Editing an antibody against the sulfur carrier protein ThiS

An aspartate on a helix of ThiS, from Actinomycetes, sits at the heart of this site, with an arginine on one side and a leucine on the other. The binder is an antibody Fv. Every structure and outcome here is computed, and none comes from an experiment.

Target sequence: MSRMQLVVNAVTADVDDAATIADVVRDLAGIAEPRGVAVALNGAVVPKASWAETRPADGDTIDVLTAVQGG

Starting design: VH: QVQLVQSGAEVKKPGASVKVSCKASGYTFTDYGINWVRQAPRQGLEWMGMIFPNSGIIRYAQKFKDRVTMTRDTSTSTVYMELSSLRSEDTAVYYCARGEVVEPGLHVMDYWGQGTLVTVSS VL: DIVMTQTPLSLSVTPGQPASISCRSSESLEFLIGIYALYWYLHKPGQPPQLLIYLASNRASGVPDRFSGSGSGTDFTLKISRVEAEDVGVYYCMQDGDGSSTFGGGTKVEIK

Predicted complex (target, then binder):
């Protein structure tokens, strides 16, 4: 399986190239129903409705932000 | 009954590689990350990295990033850690440990494997 | 990298007496308001490490209430109100707030 490198919250990570933003959020946040979570891909907000269909590319930067008290 | 069962002890020569396995049972394998931690003789615990089996995301400790490879096989609920270019300083007990979410983005090591002794000697 | 410093390196404790272990970080471990990414583990002889305290002050399941964690910012303490023979081992603090995990150097606790 091909792999890619992402920068997630300023830390380099190796990821399968089929991974989606939804996969990244689920694993990093550890939440089945993420509430109060915002994602930026290369500085642009990715709406929650698009997470499952959005695949990052090699070298992409992802910022996963959690709010105090989800929701 | 969460259980992590590791492969058996290994004896290696300097310059070789070692691959340690960690088979998970008693929970949904893809819901939790797996950490690798080692302890050399008379030394403290040292984190090597973490793999999330669902997506294959890996975070490496900076010290090991060029020599460690982590993989998983979801069909057998098993993770692997391979350490290459072995040196005598890599002699240690290697543990896998499950990452439990205690705060979104924070993963504590709640269940540990039994440990695998890797001895590197010339 | 965040540096974690434990003191003392070792303790020799009479059974039933208290023990206190200090852990200091080179940077604040505040992950969110009031949430500190600081943990305590015990490594008993012949066993894998076990979790004692998470998020600075919460006892893990099955951990006796004689163990307590406290602290904030960069300074954290583990206290054992009455040390028992089964508490022998090496205690480690750990942080995970920066995307990597860092252990302190450990504090060996033994019975005298």
């Amino acid at each position: 399986m091909s792999r890619m490198q992402l920068v997630v919250n300023a830390v380099t990570a190796d990821v399968d190239d089929a991974a989606t933003i939804a996969d990244v959020v689920r694993d990093l946040a550890g939440i089945a129903e993420p509430r109060g979570v915002a994602v930026a891909l290369n500085g642009a907000v990715v709406p929650k409705a698009s997470w499952a269909e959005t695949r990052p590319a090699d070298g992409d930067t992802i910022d996963v932000l959690t709010a105090v008290q989800g929701g | 009954q969460v259980q992590l069962v590791q492969s058996g002890a290994e004896v290696k020569k300097p310059g070789a590689s070692v691959k340690v396995s960690c088979k998970a049972s008693g929970y949904t394998f893809t819901d939790y990350g797996i950490n690798w931690v080692r302890q050399a003789p008379r030394q403290g615990l040292e984190w090597m990295g973490m793999i999330f089996p669902n997506s294959g995301i890996i975070r490496y400790a900076q010290k090991f990033k060029d020599r460690v490879t982590m993989t998983r096989d979801t069909s057998t609920s098993t993770v692997y850690m391979e350490l290459s270019s072995l040196r005598s300083e890599d002699t240690a007990v290697y543990y896998c440990a499950r990452g439990e979410v205690v705060e979104p983005g924070l993963h504590v090591m709640d269940y540990w494997g039994q440990g695998t002794l890797v001895t590197v000697s010339s | 990298d965040i540096v974690m410093t434990q003191t003392p390196l070792s303790l020799s404790v009479t059974p039933g007496q208290p023990a206190s272990i200090s852990c200091r970080s080179s940077e604040s471990l505040e992950f969110l308001i009031g949430i500190y990414a600081l943990y305590w583990y015990l490594h008993k002889p012949g066993q894998p490490p076990q979790l004692l305290i998470y998020l600075a002050s919460n006892r893990a399941s099955g951990v006796p209430d004689r163990f307590s964690g406290s602290g904030s910012g960069t300074d954290f303490t583990l206290k054992i109100s009455r040390v028992e023979a089964e508490d022998v081992g090496v205690y480690y603090c750990m942080q995970d707030g920066d995307g990597s995990s860092t252990f302190g150097g450990g504090t060996k606790v033994e019975i005298k």

Binder residues are marked HC (heavy chain) or LC (light chain) and numbered sequentially along each chain; unmarked residues are the target's. At the start, CDR-H2 lies between that aspartate, Asp27, and the strand around Asp14. CDR-H1 reaches Arg26, while CDR-H3 meets Leu28 and the loop beyond the helix.

Good or bad for predicted binding: HC Thr30Trp/Ile57His?

Very bad. HC Thr30 hydrogen-bonds through its backbone to target Arg26, and HC Ile57 rests against Val15 and Val24. The edited antibody cannot be placed reliably on the target, so either new ring could be responsible.

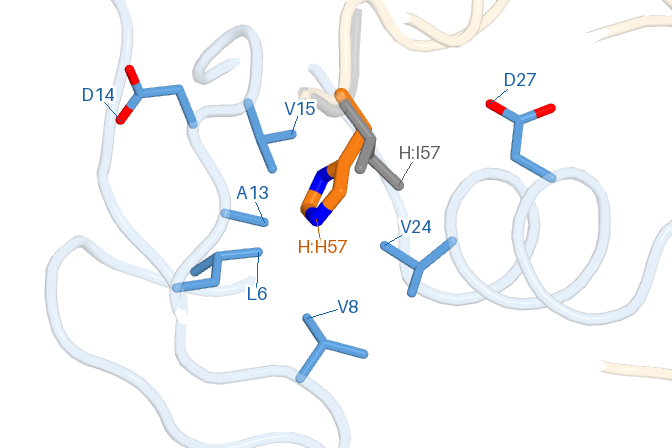
HC Ile57His laid onto the earlier pose near target Val15, Val24 and Asp27, with the old side chain gray, the new one orange and target residues blue. Throughout, dashed lines are the polar contacts of just the one model drawn; only those that persist from model to model count as bonds in the text.

Before I order HC Ser55Lys, is it predicted to hurt binding?

Yes, it is. HC Ser55 touches target Asp23 and hydrogen-bonds to Asp27 through both backbone and side chain. With lysine, no dependable pose emerges, suggesting that a short hydroxyl suits this acidic spot better than a long, positive side chain.

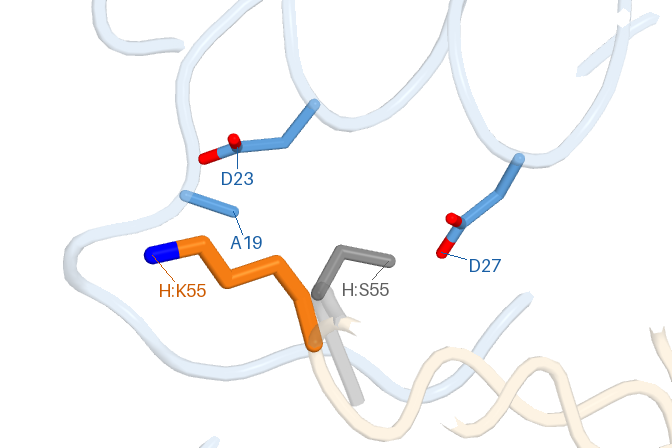
HC Ser55Lys beside target Ala19, Asp23 and Asp27.

Does HC Asp31Tyr/Ser55Lys make a better predicted binder?

No, a far worse one. Besides replacing the serine, this round removes the charge behind HC Asp31's salt bridge to target Arg26. That may add to the damage, though the pose is too uncertain to show how.

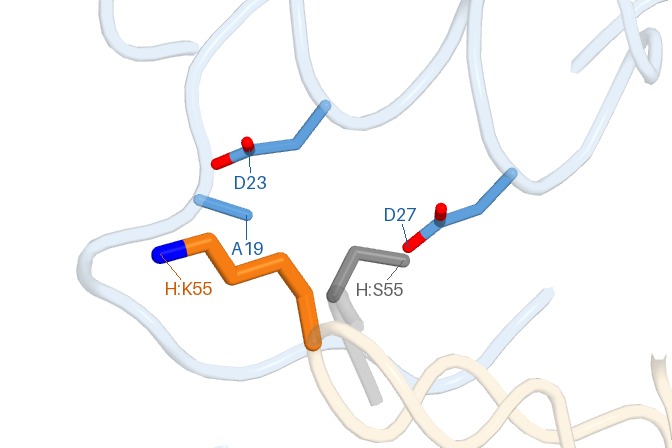
HC Ser55Lys with target Ala19, Asp23 and Asp27 around it.

Good or bad for modelled binding: HC Arg59Tyr/His107Tyr?

Good, and both edits carry forward. HC Arg59 only grazes target Val8 and Leu28, whereas tyrosine lies against Val11 and Ala13, a nonpolar patch that plausibly prefers a ring to a charge. HC Tyr107 trades histidine's hydrogen bond to the Leu28 backbone for one to the Asp27 backbone, and leans on Leu28. HC Thr30 loses its bond to Arg26. Either tyrosine could account for the gain.

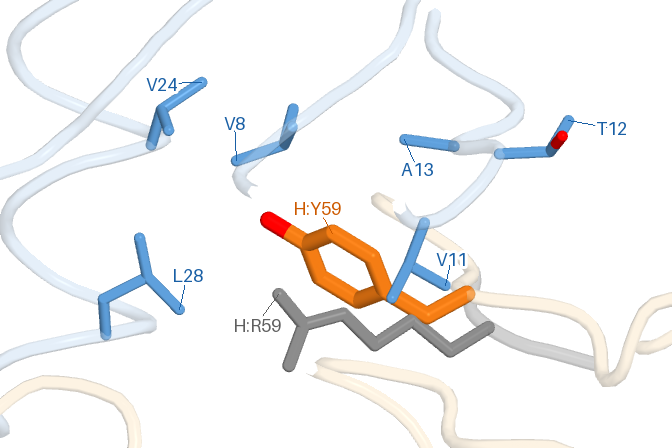
HC Arg59Tyr near target Val8, Val11, Ala13 and Leu28.

Before HC Asn54Thr/Tyr59Ser goes on the order sheet, is it expected to hurt binding?

Yes, severely. HC Asn54 only brushes target Arg26 here, but HC Tyr59 covers Val11 and Ala13. Losing the ring seems the likelier cause, although the edits come together and yield no trustworthy pose.

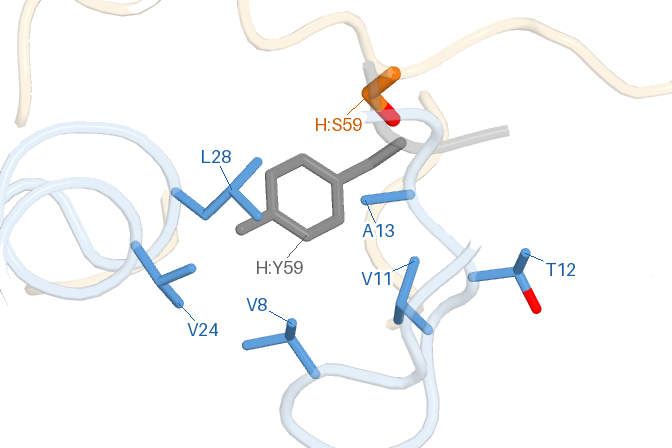
HC Tyr59Ser facing target Val11, Thr12 and Ala13.

Does HC Ser55Asp/Ile57Phe improve predicted binding?

No, it falls sharply, and the antibody's placement becomes uncertain. An aspartate in place of HC Ser55 may repel target Asp23 and Asp27. Phenylalanine may crowd the space where HC Ile57 meets Val15, Asp23 and Val24.

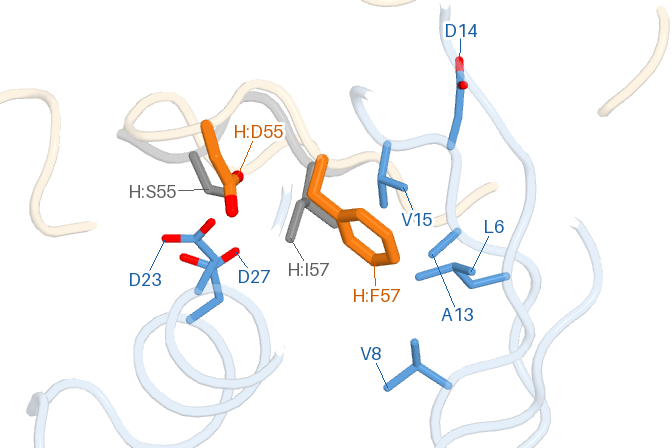
HC Ser55Asp/Ile57Phe laid onto the earlier pose near target Val15, Asp23 and Asp27.

Good or bad for computed binding: HC Gly105Phe?

Good, and it joins the best design so far. Glycine offers only a main-chain hydrogen bond with target Leu28. Phenylalanine keeps it and settles against Asn9, Leu28, Ala29 and Val64, probably burying nonpolar surface between helix and strand. HC Phe52 and HC Ile57 also gain contact with Leu28, and HC Tyr59 with Thr12.

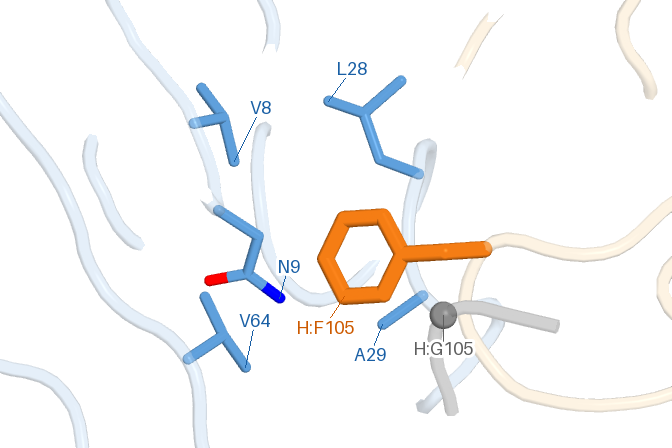
HC Gly105Phe among target Asn9, Leu28, Ala29 and Val64.

Before I order HC Ser55Tyr/Ile57Tyr, does it hurt predicted binding?

Yes, badly. HC Ser55 bonds to target Asp27, while HC Ile57 fits against Val15, Val24 and Leu28. Two large rings may not fit between strand and helix, but there is no reliable pose to check.

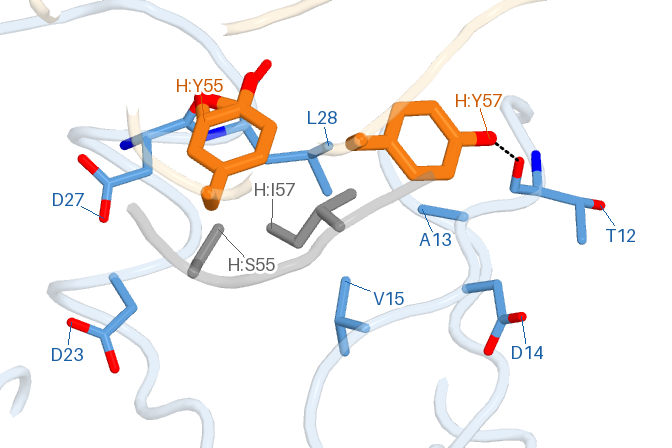
HC Ser55Tyr/Ile57Tyr near target Val15, Asp23, Asp27 and Leu28.

Is HC Ser55Lys/Ile58Thr expected to make a better binder?

No, a much worse one. HC Lys55 forms a salt bridge with target Asp23 but gives up serine's bonds to Asp27. HC Thr58 bonds to Arg3 in place of isoleucine's main-chain pairing with Asp14, and HC Ile57 leaves Val24 and Leu28. The new polar contacts apparently fail to repay these losses.

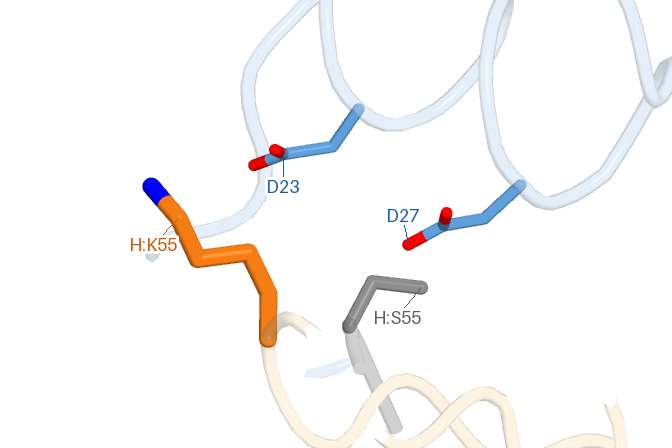
HC Ser55Lys beside target Asp23 and Asp27.

Good or bad for predicted binding: HC Val101Pro/Phe105Gly?

Bad. HC Pro101 touches target Leu28 and Ala29, where valine touches Gly30. HC Gly105 retains the main-chain bond with Leu28 but loses all the ring's packing. Undoing that earlier gain probably contributes, while the proline's own effect is unknown.

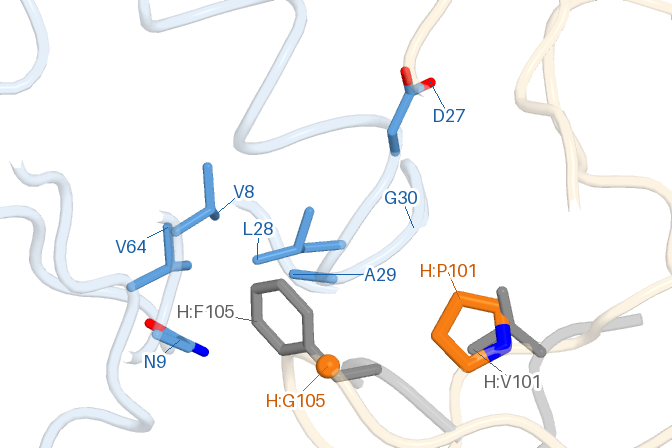
HC Val101Pro/Phe105Gly near target Leu28, Ala29, Gly30 and Val64.

Before I put HC Asn54Arg/Phe105Tyr on the order sheet, does modelled binding suffer?

Yes, it does. HC Asn54's hydrogen bond to target Asp27 gives way to an arginine against Arg26, bringing like charges together. HC Tyr105 still lies on Leu28 and Val64 but no longer on Asn9 or Ala29. Repulsion, the added hydroxyl or both could be at fault.

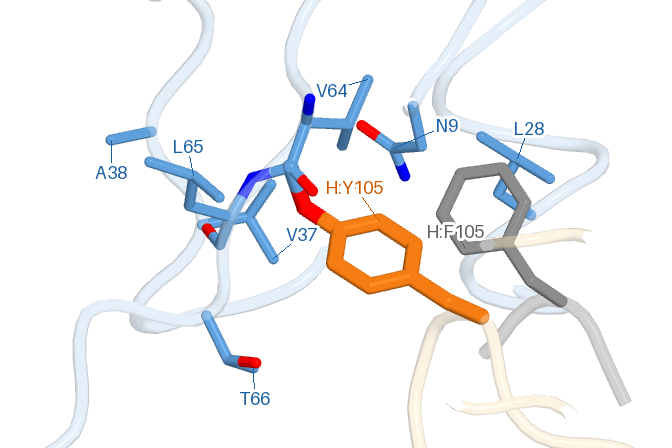
HC Phe105Tyr among target Asn9, Leu28, Val37 and Val64.

Does HC Ile58Val make a better predicted binder?

No, it is about the same, so isoleucine stays. Both residues pair with target Asp14 backbone to backbone, which likely explains the tolerance. HC Tyr60 slips off Asp14 and HC Phe105 off Asn9 at little apparent cost.

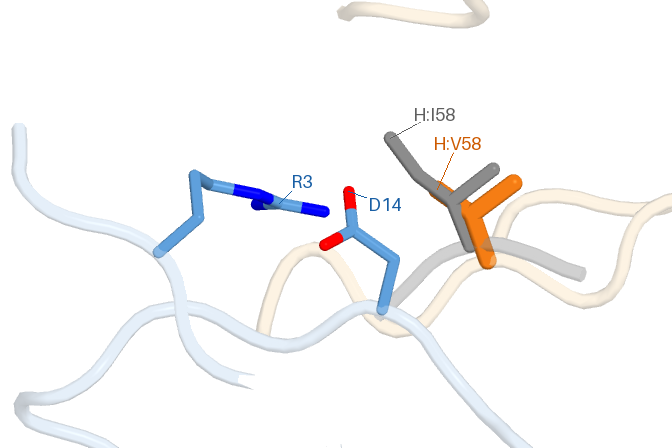
HC Ile58Val beside target Arg3 and Asp14.

Good or bad for computed binding: HC Phe52Leu?

Neither, and the edit is not kept. Leucine preserves phenylalanine's contact with target Asp27 but misses Leu28, as HC Ile57 and HC Tyr59 now do too. New contacts from HC Thr30 and HC Asn54 to Arg26 may compensate.

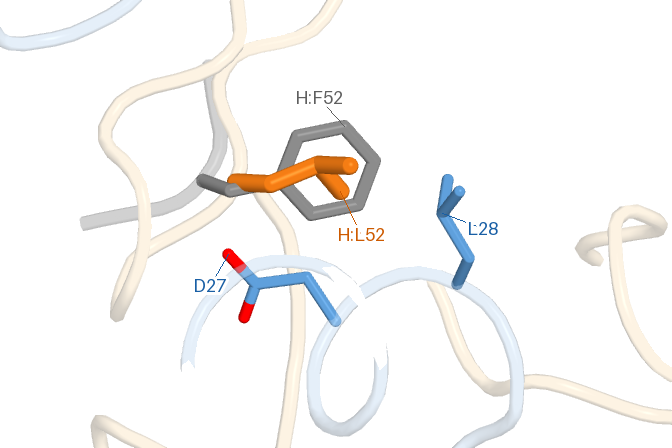
HC Phe52Leu next to target Asp27 and Leu28.

Before I order HC Ile57Asn/Met109Phe, is it predicted to hurt binding?

No, it is predicted to help greatly, and both edits enter the best design so far. HC Ile57 offers nonpolar contact with target Val15, Val24 and Leu28. Asparagine stays against Val15 and hydrogen-bonds to both the Asp16 backbone and Asp27, linking strand and helix. Neither residue at HC position 109 touches the target consistently, though an indirect effect is possible, so the credit cannot be divided.

The pose also shifts. HC Tyr59 gains a hydrogen bond to Asp27 and HC Trp47 reaches Val11, while HC Asn54 releases Asp27 and HC Asp31 loses its salt bridge to Arg26.

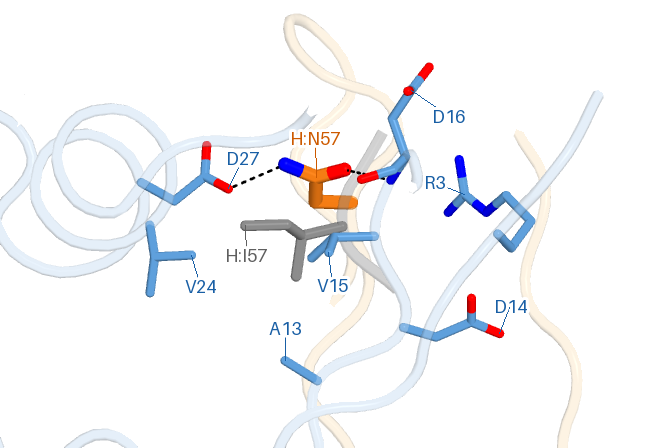
HC Ile57Asn among target Val15, Asp16, Val24 and Asp27.

Does HC Ser55Arg/Tyr59Met improve modelled binding?

No, it is far worse. HC Arg55 exchanges serine's bond to target Asp27 for a salt bridge with Asp23 and a bond to the Ala18 backbone. HC Met59 keeps Val11 but loses tyrosine's hold on Ala13, Asp27 and Leu28. Both edits take a hydrogen bond from Asp27, a plausible reason for the drop.

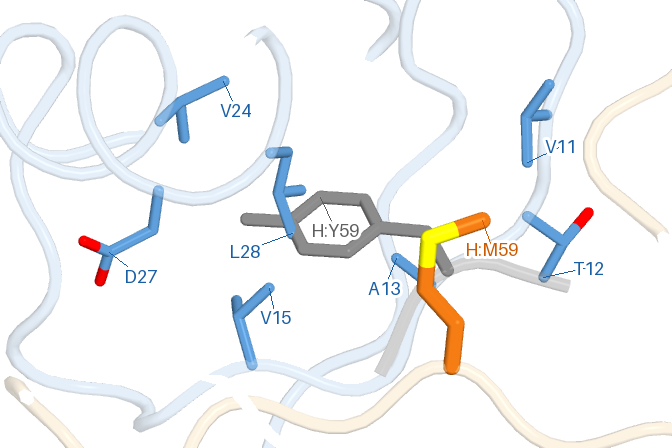
HC Tyr59Met near target Val11, Ala13, Asp27 and Leu28.

Good or bad for predicted binding: LC Leu32Lys/Gly99Ala?

Neither, so the light chain stays unchanged. LC Leu32 rests on target Thr66, whereas lysine merely skims Arg35 and Val68. LC Ala99 turns glycine's glancing touch on Val11 into firmer contact. The effects may cancel, or both may be small.

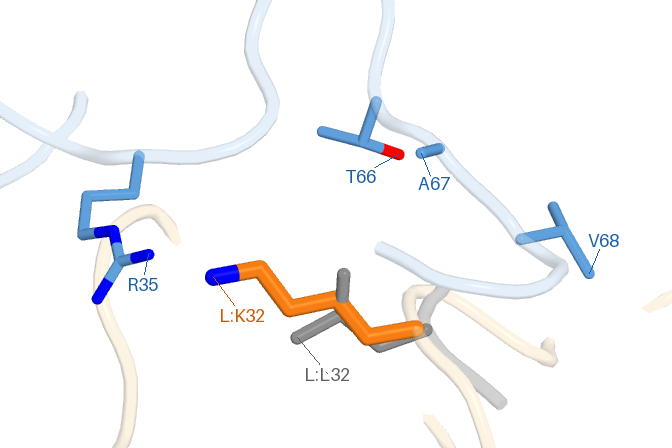
LC Leu32Lys near target Arg35, Thr66 and Val68.

Before HC Pro104Gly goes on the order sheet, is it expected to hurt binding?

Yes, greatly. HC Pro104 sits against target Ile31, while glycine only brushes Leu28, Ala29 and Thr66. Farther off, HC Trp47 and HC Tyr59 lose Val11, and HC Asn57 loses its bond to Asp16. Proline's rigid ring probably shapes CDR-H3 and so helps position the wider interface.

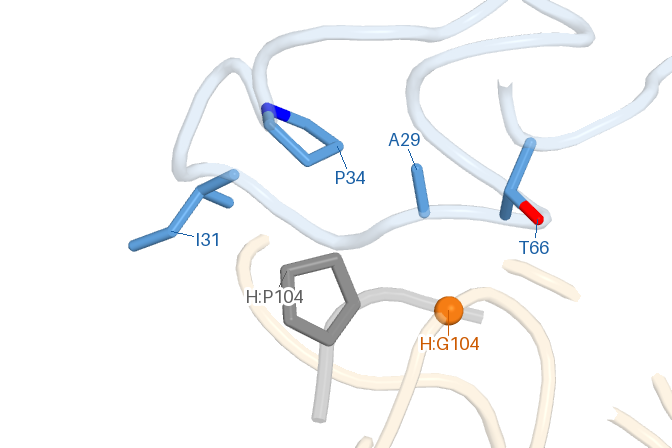
HC Pro104Gly near target Ala29, Ile31, Pro34 and Thr66.

Does HC Tyr59Arg make a better predicted binder?

No, a far worse one. HC Tyr59 spans target Val11, Ala13, Asp27 and Leu28 and hydrogen-bonds to Asp27. Restoring arginine leaves no convincing pose. Because this edit comes alone, it shows the tyrosine matters here, probably by combining a flat packing surface with a hydroxyl.

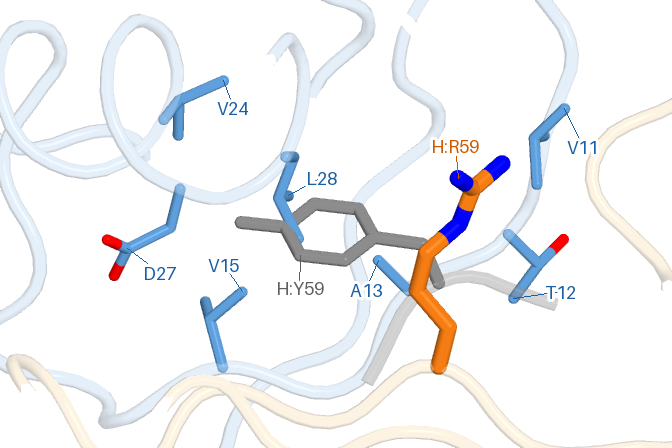
HC Tyr59Arg among target Val11, Ala13, Asp27 and Leu28.

Which design comes out best overall?

The one carrying HC Ile57Asn/Arg59Tyr/Gly105Phe/His107Tyr/Met109Phe. It is predicted to bind far better than the start, and its interface is modelled with confidence.

Final design: VH: QVQLVQSGAEVKKPGASVKVSCKASGYTFTDYGINWVRQAPRQGLEWMGMIFPNSGNIYYAQKFKDRVTMTRDTSTSTVYMELSSLRSEDTAVYYCARGEVVEPFLYVFDYWGQGTLVTVSS VL: DIVMTQTPLSLSVTPGQPASISCRSSESLEFLIGIYALYWYLHKPGQPPQLLIYLASNRASGVPDRFSGSGSGTDFTLKISRVEAEDVGVYYCMQDGDGSSTFGGGTKVEIK

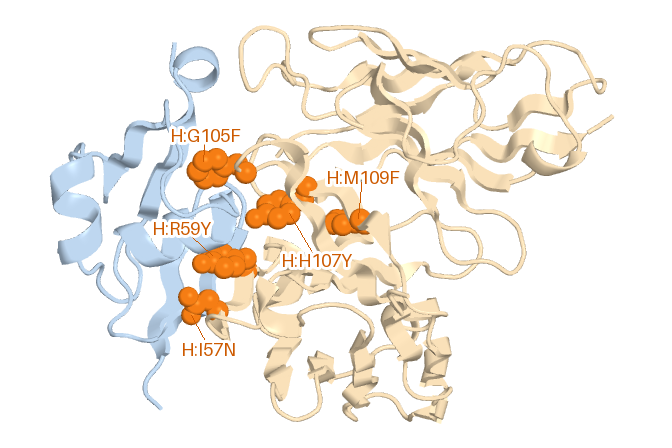
The whole final complex, with the target pale blue, the binder pale orange and side chains that differ from the start as orange spheres.

What does this target want from a binder?

The predictions favor neutral hydrogen-bond donors around target Asp27: a small serine at HC 55, a compact amide at HC 57 and a tyrosine at HC 59 that also covers Val11 and Ala13. Along the strand, they favor main-chain pairing from HC Ile58 to Asp14 and from HC Tyr60 to Thr12. In CDR-H3 they favor rigid HC Pro104 against Ile31, nonpolar HC Phe105 among Leu28, Ala29, Pro34, Val37 and Val64, and HC Tyr107 bonding to the backbone at the helix end. HC Asn57, HC Tyr107 and HC Phe109 are supported only as parts of paired edits.

Conservative nonpolar swaps at HC 52 and HC 58 appear tolerated. The predictions disfavor glycine at HC 104 and losing the ring at HC 59 or HC 105. Every variant with a charged or bulky residue at HC 55, or a ring at HC 57, also fares worse, though most carry a second edit. In particular, they argue against trading hydrogen bonds to Asp27 for a salt bridge with Asp23.